A helical minibinder against a bacterial metallopeptidase family protein

The binder covers a surface of the target, a bacterial metallopeptidase family protein, where helices meet loops. Aromatic and leucine side chains lie there among exposed backbone groups and charged residues. The binder has 64 residues and faces this surface with its second and third helices. All the complexes are computed models, and the outcomes drawn from them are predicted, not measured.

Target sequence: MRVTDEEFELLVEEALDSIPEGFHKYLQEVAVDVEDMPDAAVCRDLKIRDPRTLLGLYHGTPLTKRHVEAPFRYPERIVLYKANIENMCRSRARMVEQIRKTVLHEVGHHFGLGERQLRELGY

Starting binder sequence: SEKEEKTKEFKDLIKKYEKYLTEEDIKEFNEQFEKVLNNATSILQIERIIHLIKMLIEKKKERQ

The first mutant combines Lys16→Glu and His51→Leu. Binder Lys16, in the first helix, has no lasting contact with the target, while His51, in the third, rests against target Tyr26. The mutant ranks far lower than the starting design, which is retained. It cannot be placed reliably on the target, so there are no new contacts to examine, and the effects of the two changes cannot be separated.

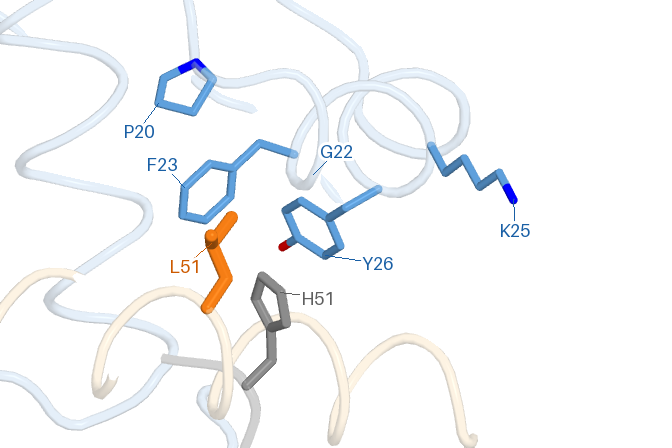
His51→Leu near target Gly22, Phe23 and Tyr26, with the old side chain in gray, the new one in orange and target residues in blue. The close-ups each come from a single predicted structure, whose polar contacts are dashed; the discussion ignores those that don't recur across predictions.

Leu44→Glu and Arg48→Val both alter the third helix. Both original residues touch target Tyr26, and Arg48 also meets target Phe111 and forms a salt bridge with Glu76. This mutant ranks far higher and becomes the best design so far, carrying both changes forward. Glu44 lies along target Lys25 and Tyr26, and Val48 sits among target Phe23, Tyr26 and Phe111. The second helix gains contacts too: Val36 reaches target Phe111, Glu28 hydrogen-bonds to target Gln117, and Asn39 to the backbone of target Leu63. Meanwhile Ile49 leaves target Gly112, and His51 leaves target Tyr26. A compact nonpolar side chain may let the binder settle more closely on the aromatic rings than arginine does, although either change could contribute.

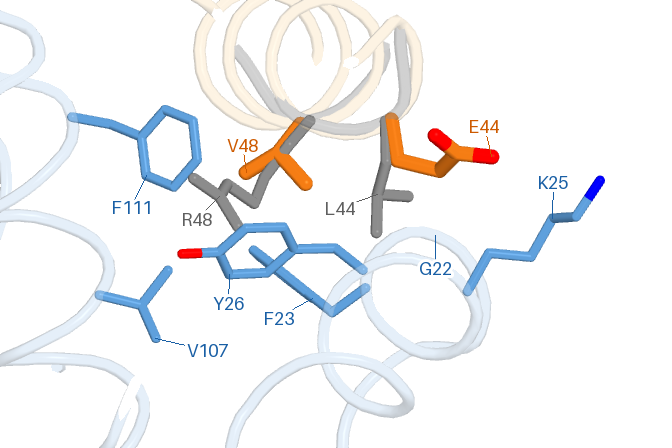
Arg48→Val and Leu44→Glu near target Phe23, Lys25, Tyr26 and Phe111, with the old binder laid onto the new pose.

The next pair is Phe29→Ile and Leu56→Asp. Binder Phe29 only grazes target Gln117, whereas Leu56 fits against target Leu113, Gln117 and Leu121. The pair ranks far lower and is set aside. No dependable binding arrangement emerges. The cost of putting a carboxylate between two target leucines is a likely cause, though the loss of the ring at position 29 may also matter.

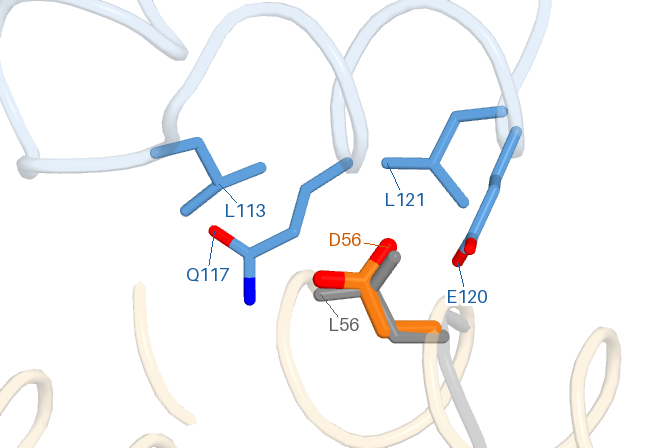
Leu56→Asp near target Leu113, Gln117 and Leu121, with the mutant laid onto the earlier design's pose.

Glu28→Gly comes with Leu52→Glu. In the second helix, Glu28 forms a salt bridge with target Arg116 and a hydrogen bond with Gln117. In the third, Leu52 nestles among target Phe23, Phe111 and Leu113. The result ranks far lower than the best design so far. Its position on the target is uncertain, and both changes are plausible causes: glycine removes polar contacts and tends to destabilize helices, while glutamate brings charge into an oily patch.

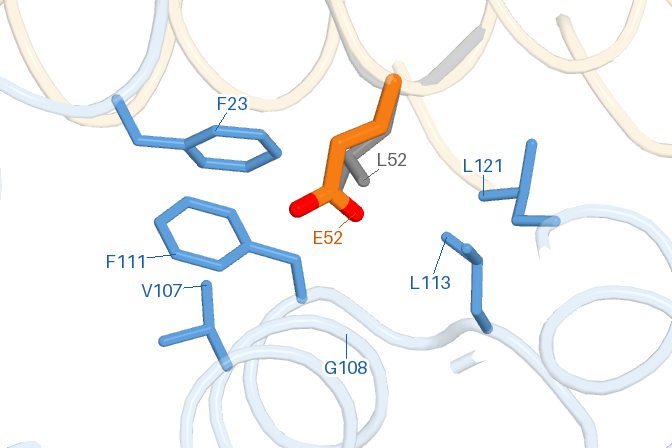
Leu52→Glu near target Phe23, Phe111 and Leu113, with the mutant laid onto the earlier design's pose.

Lys35→Tyr and Arg63→Glu replace a lysine that leans on target Thr64 and an arginine that forms a salt bridge with target Glu120. Together they rank far lower. Tyr35 touches target Leu63 as well as Thr64, but binder Asn39 loses its hydrogen bond to that leucine's backbone, and binder Gln45 loses contact with the same residue. Glu63 has no steady partner. The ring may disturb the fit along this target loop, and the charge reversal may add to the penalty.

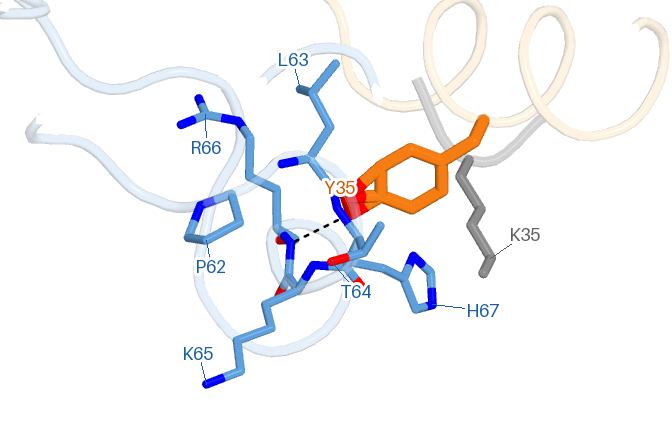
Lys35→Tyr beside the target loop from Pro62 to His67.

Ile57→Met changes a third-helix residue that makes no regular contact with the target. The ranking is essentially unchanged, and isoleucine stays. Methionine finds no partner either, so this appears to be a tolerated exchange of nonpolar side chains outside the interface.

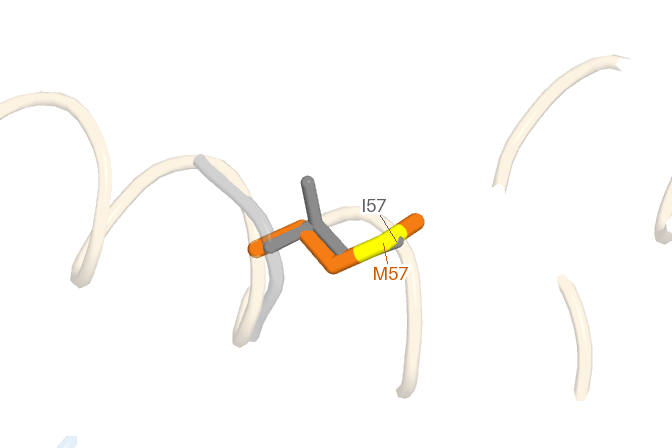
Ile57→Met, with no target residue close enough to be drawn.

Another mutant joins Asn39→Phe with Lys59→Asn. Asn39 both touches target Leu63 and hydrogen-bonds to its backbone, and Lys59 lies against target Leu121. This mutant ranks far lower. Phe39 covers target Leu63 and Thr64, but its side chain cannot make the hydrogen bond. Asn59 bonds to the backbone of target Glu120 in place of the leucine contact, and binder Leu56 parts from target Leu113. The new interactions seem a poor trade for the old, though neither change is tested alone.

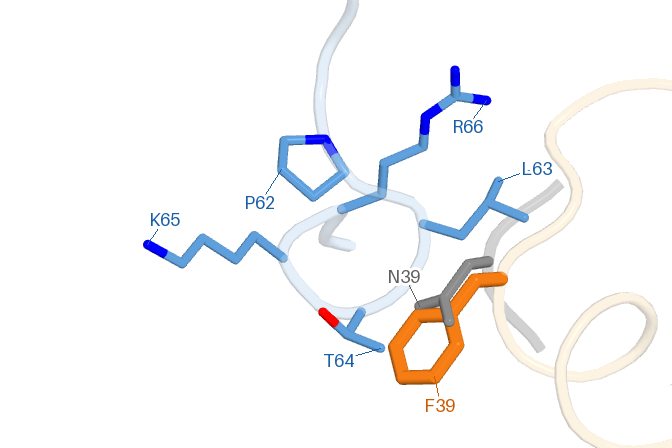
Asn39→Phe beside target Leu63, Thr64 and Lys65.

Ile49→Met and Arg63→Lys involve the isoleucine next to target Phe111 and the arginine paired with target Glu120. The mutant ranks about level with the best design so far and is not adopted. Met49 keeps the contact with the ring, while Lys63 only brushes the glutamate. This suggests that position 49 accepts another nonpolar shape and that a firm salt bridge from position 63 is dispensable.

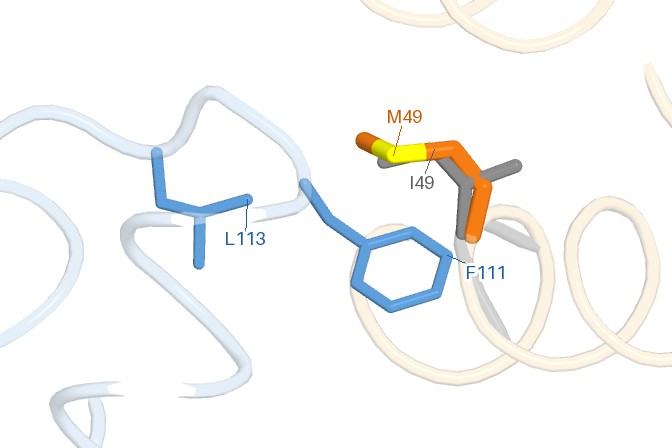
Ile49→Met near target Phe111 and Leu113.

Asn39→Val is paired with Gln45→Leu. Asn39 holds the backbone of target Leu63, and Gln45 touches target Tyr26, Leu63 and Phe111. The combination ranks far lower. Both new side chains keep the same neighbors, but the backbone hydrogen bond disappears, and binder Glu44 leaves target Tyr26. In return, Val36 reaches target Leu63 and Lys60 forms a salt bridge with target Glu120. With both a large and a small nonpolar residue at position 39 faring poorly, the missing hydrogen bond is a likely common cause, although each came with a second change.

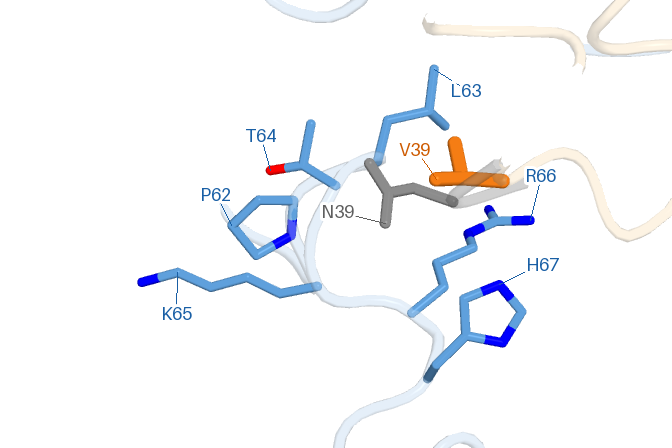
Asn39→Val beside the target loop from Pro62 to His67.

Phe29→Tyr adds a hydroxyl to the second-helix ring that skims target Gln117. The ranking holds steady, and phenylalanine is kept. Tyrosine makes the same marginal contact, so its hydroxyl apparently offers the target little.

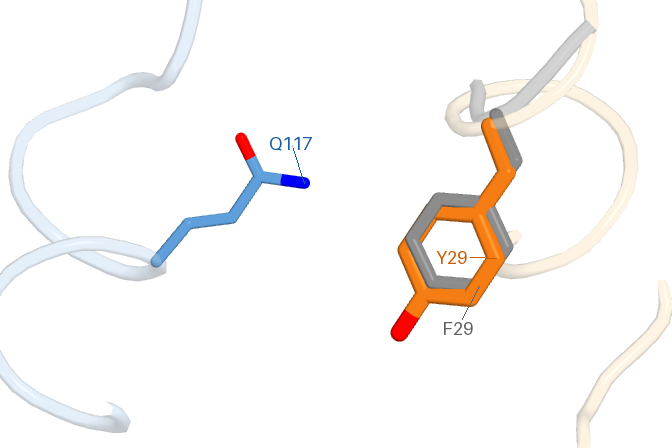
Phe29→Tyr near target Gln117.

Ile53→Leu shifts the branch point of a third-helix side chain that has no persistent target contact. The mutant ranks far lower. Leu53 also stays clear of the target, yet contacts move elsewhere. Binder Glu28, Gln45 and Met55 lose their links to target Gln117, Leu63 and Tyr123, respectively, while Gln32 settles against target Gly112 and Leu113, and Leu56 against target Glu120. Altered packing within the binder may reposition its helices, but no direct contact explains the result.

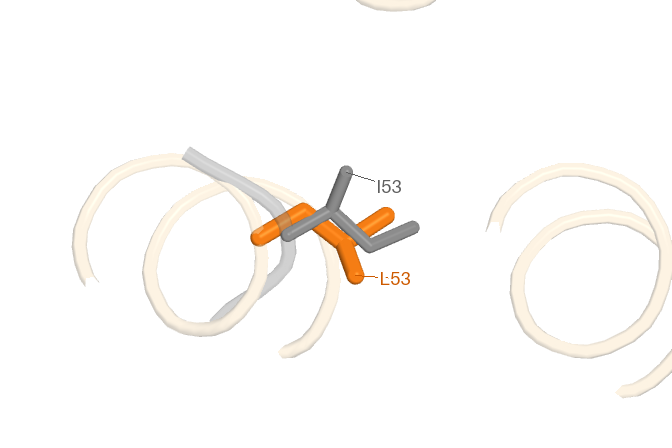
Ile53→Leu, with no target residue close enough to be drawn.

Gln32→Asn shortens a second-helix side chain that hydrogen-bonds to target Gln117 and the backbone of target Gly112. It ranks lower, and glutamine stays. Asn32 makes both bonds, but binder Glu28 loses its bond to target Gln117 and Glu44 leaves target Tyr26. Salt bridges appear from Glu44 to target Lys25 and from Lys60 to target Glu120. The shorter amide may reach its partners only by drawing the binder into a less favorable position.

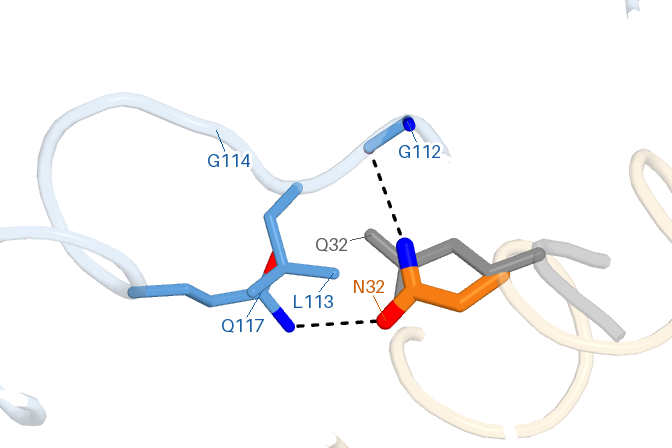
Gln32→Asn near target Gly112, Leu113, Gly114 and Gln117.

Val48→Phe and Met55→Leu lie two turns apart on the third helix. Val48 meets target Phe23, Tyr26 and Phe111, and Met55 meets target Phe23, Leu121 and Tyr123. This pair ranks lower. Phe48 adds target Val107 to its neighbors, but Leu55 scarcely reaches the methionine's partners. Binder Glu44 and Gln45 come away from target Tyr26, and Glu47 forms a salt bridge with target Lys25 as Glu44 leaves it. Too much bulk at 48, too little reach at 55, or both could be responsible.

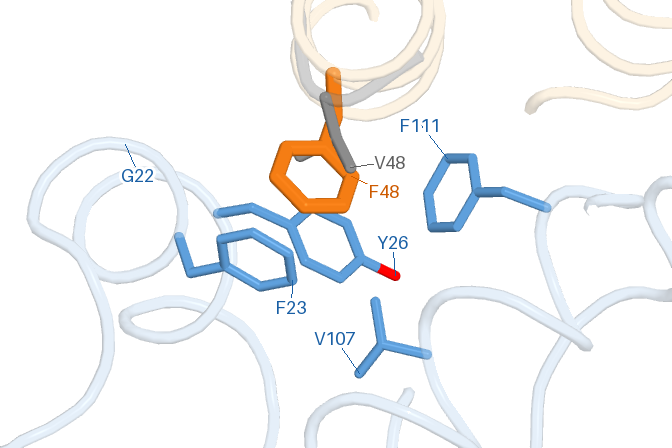
Val48→Phe among target Phe23, Tyr26, Val107 and Phe111.

Glu44→Trp replaces the side chain lying along target Lys25 and Tyr26. The mutant ranks about the same and is not carried forward. Tryptophan spreads over target Tyr26, Glu29, Val30, Glu76 and Phe111, and hydrogen bonds form from Asn39 to the backbone of target Lys65 and from Gln45 to target Thr61. However, Val48 loses target Phe23, and binder Glu47 replaces Gln45 at target Tyr26. The gains and losses may cancel, so a wider footprint need not improve predicted binding.

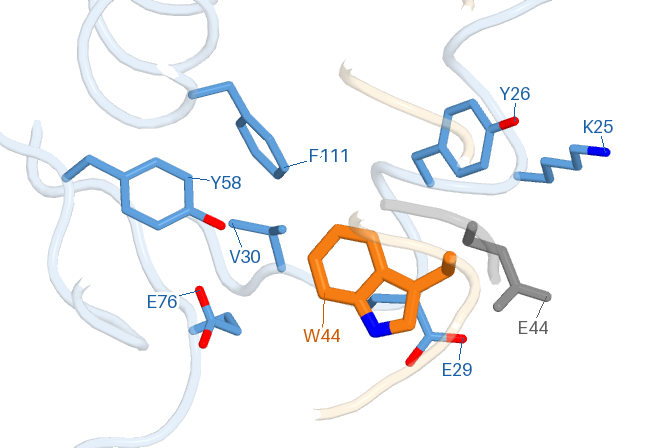
Glu44→Trp near target Tyr26, Glu29, Val30, Glu76 and Phe111.

His51→Leu now appears alone. In the best design so far, this histidine rests on target Gly22 and Phe23. The mutant ranks higher, and Leu51 is carried forward with Glu44 and Val48. Leucine touches the same two residues and probably suits their largely nonpolar surface better, having no polar ring atoms to withdraw from water. The first mutant's poor showing may therefore reflect Lys16→Glu or the starting interface, where position 51 faces target Tyr26.

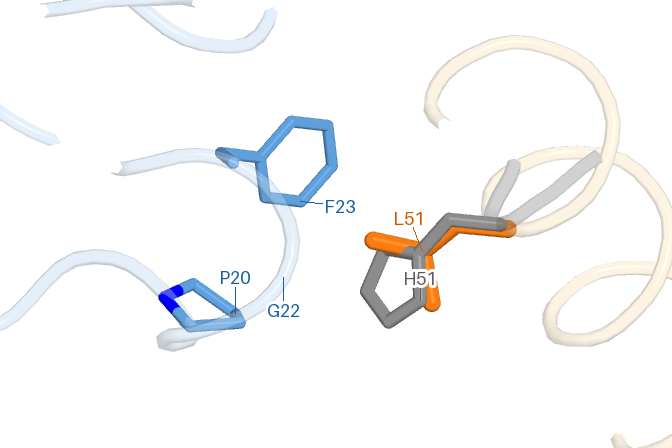
His51→Leu near target Pro20, Gly22 and Phe23.

Thr41→Tyr and Ile49→Arg are made on this updated design. Thr41, in the loop between the binder's second and third helices, lightly touches target Arg73, and Ile49 abuts target Phe111. The mutant ranks far lower. Tyr41 lies against target Arg73 and Glu76, hydrogen-bonding to the latter. Arg49 still touches target Phe111 and bonds to its backbone, and Val36 gains target Leu63. These added contacts do not explain the drop, though partly burying arginine's charge may cost more than they return.

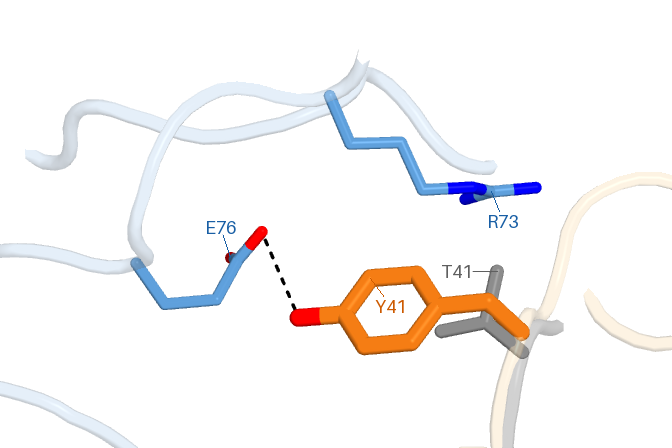
Thr41→Tyr near target Arg73 and Glu76.

Glu44→Thr and Ile49→Met change the glutamate beside target Lys25 and Tyr26 and the isoleucine beside target Phe111. There is no appreciable shift in rank, and neither is kept. Both replacements preserve those contacts, although binder Gln45 loses target Leu63. Position 44 seems not to need a negative charge, and methionine again appears acceptable at 49.

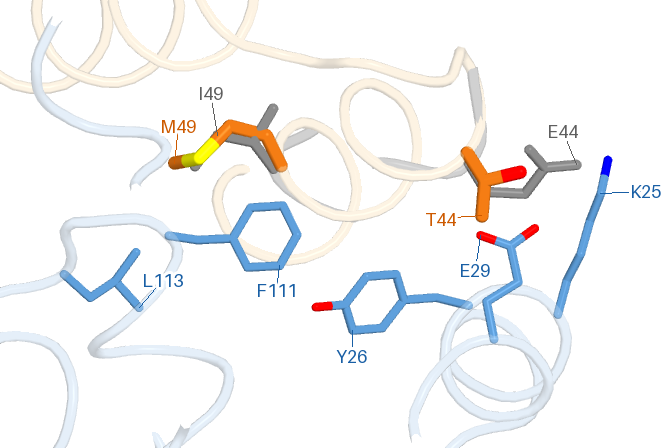
Glu44→Thr and Ile49→Met near target Lys25, Tyr26, Phe111 and Leu113.

Glu44→Leu restores the starting residue where glutamate meets target Lys25 and Tyr26. It ranks on a par with the best design so far, so glutamate remains. Leucine touches the same pair. Because this reversal makes so little difference, at least with Leu51 present, Arg48→Val probably accounts for most of the earlier large gain.

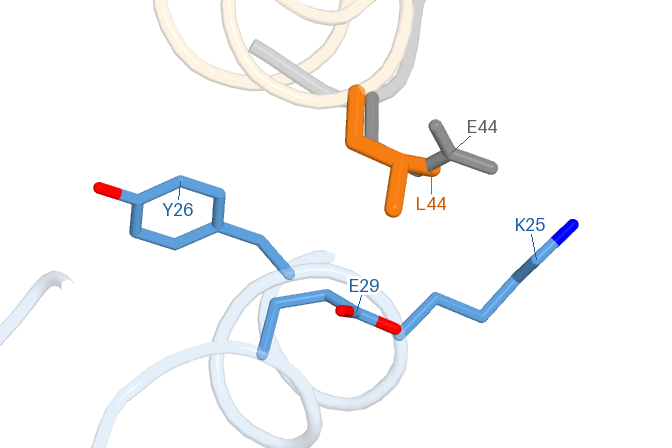
Glu44→Leu near target Lys25, Tyr26 and Glu29.

The best design overall carries Leu44→Glu, Arg48→Val and His51→Leu. It ranks far higher than the start, and its interface is predicted with confidence.

Final binder sequence: SEKEEKTKEFKDLIKKYEKYLTEEDIKEFNEQFEKVLNNATSIEQIEVIILLIKMLIEKKKERQ

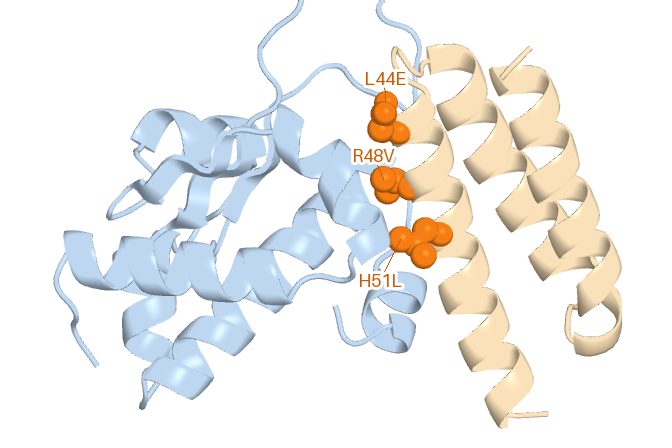
The whole final complex, with the target in pale blue, the binder in pale orange and the side chains that differ from the start as orange spheres.

The predictions favor a binder whose third helix lays nonpolar side chains across target Phe23, Tyr26, Phe111, Leu113 and Leu121. That means a compact valine at 48, isoleucine or methionine at 49, leucines at 51, 52 and 56, and methionine at 55. Mutants that put charge at 49, 52 or 56 all rank far lower, though each carries another change. Arginine at 48, and Phe48 combined with Leu55, also appear unfavorable.

Along the second helix, the predictions favor polar groups of suitable reach: Glu28 for target Arg116 and Gln117, Gln32 for target Gln117 and the Gly112 backbone, and Asn39 for the backbone of target Leu63. Shortening Gln32 is disfavored, as are the mutants that lose Asn39's hydrogen bond. Binder position 44 accepts charged, polar, aliphatic and aromatic residues alike, whereas Ile53 is best left alone despite lying outside the interface. Binder Lys60 remains near the like charge of target Arg116, a possible weakness that no mutant tests. Overall, predicted binding benefits more from matching the chemistry of each patch than from simply adding contacts.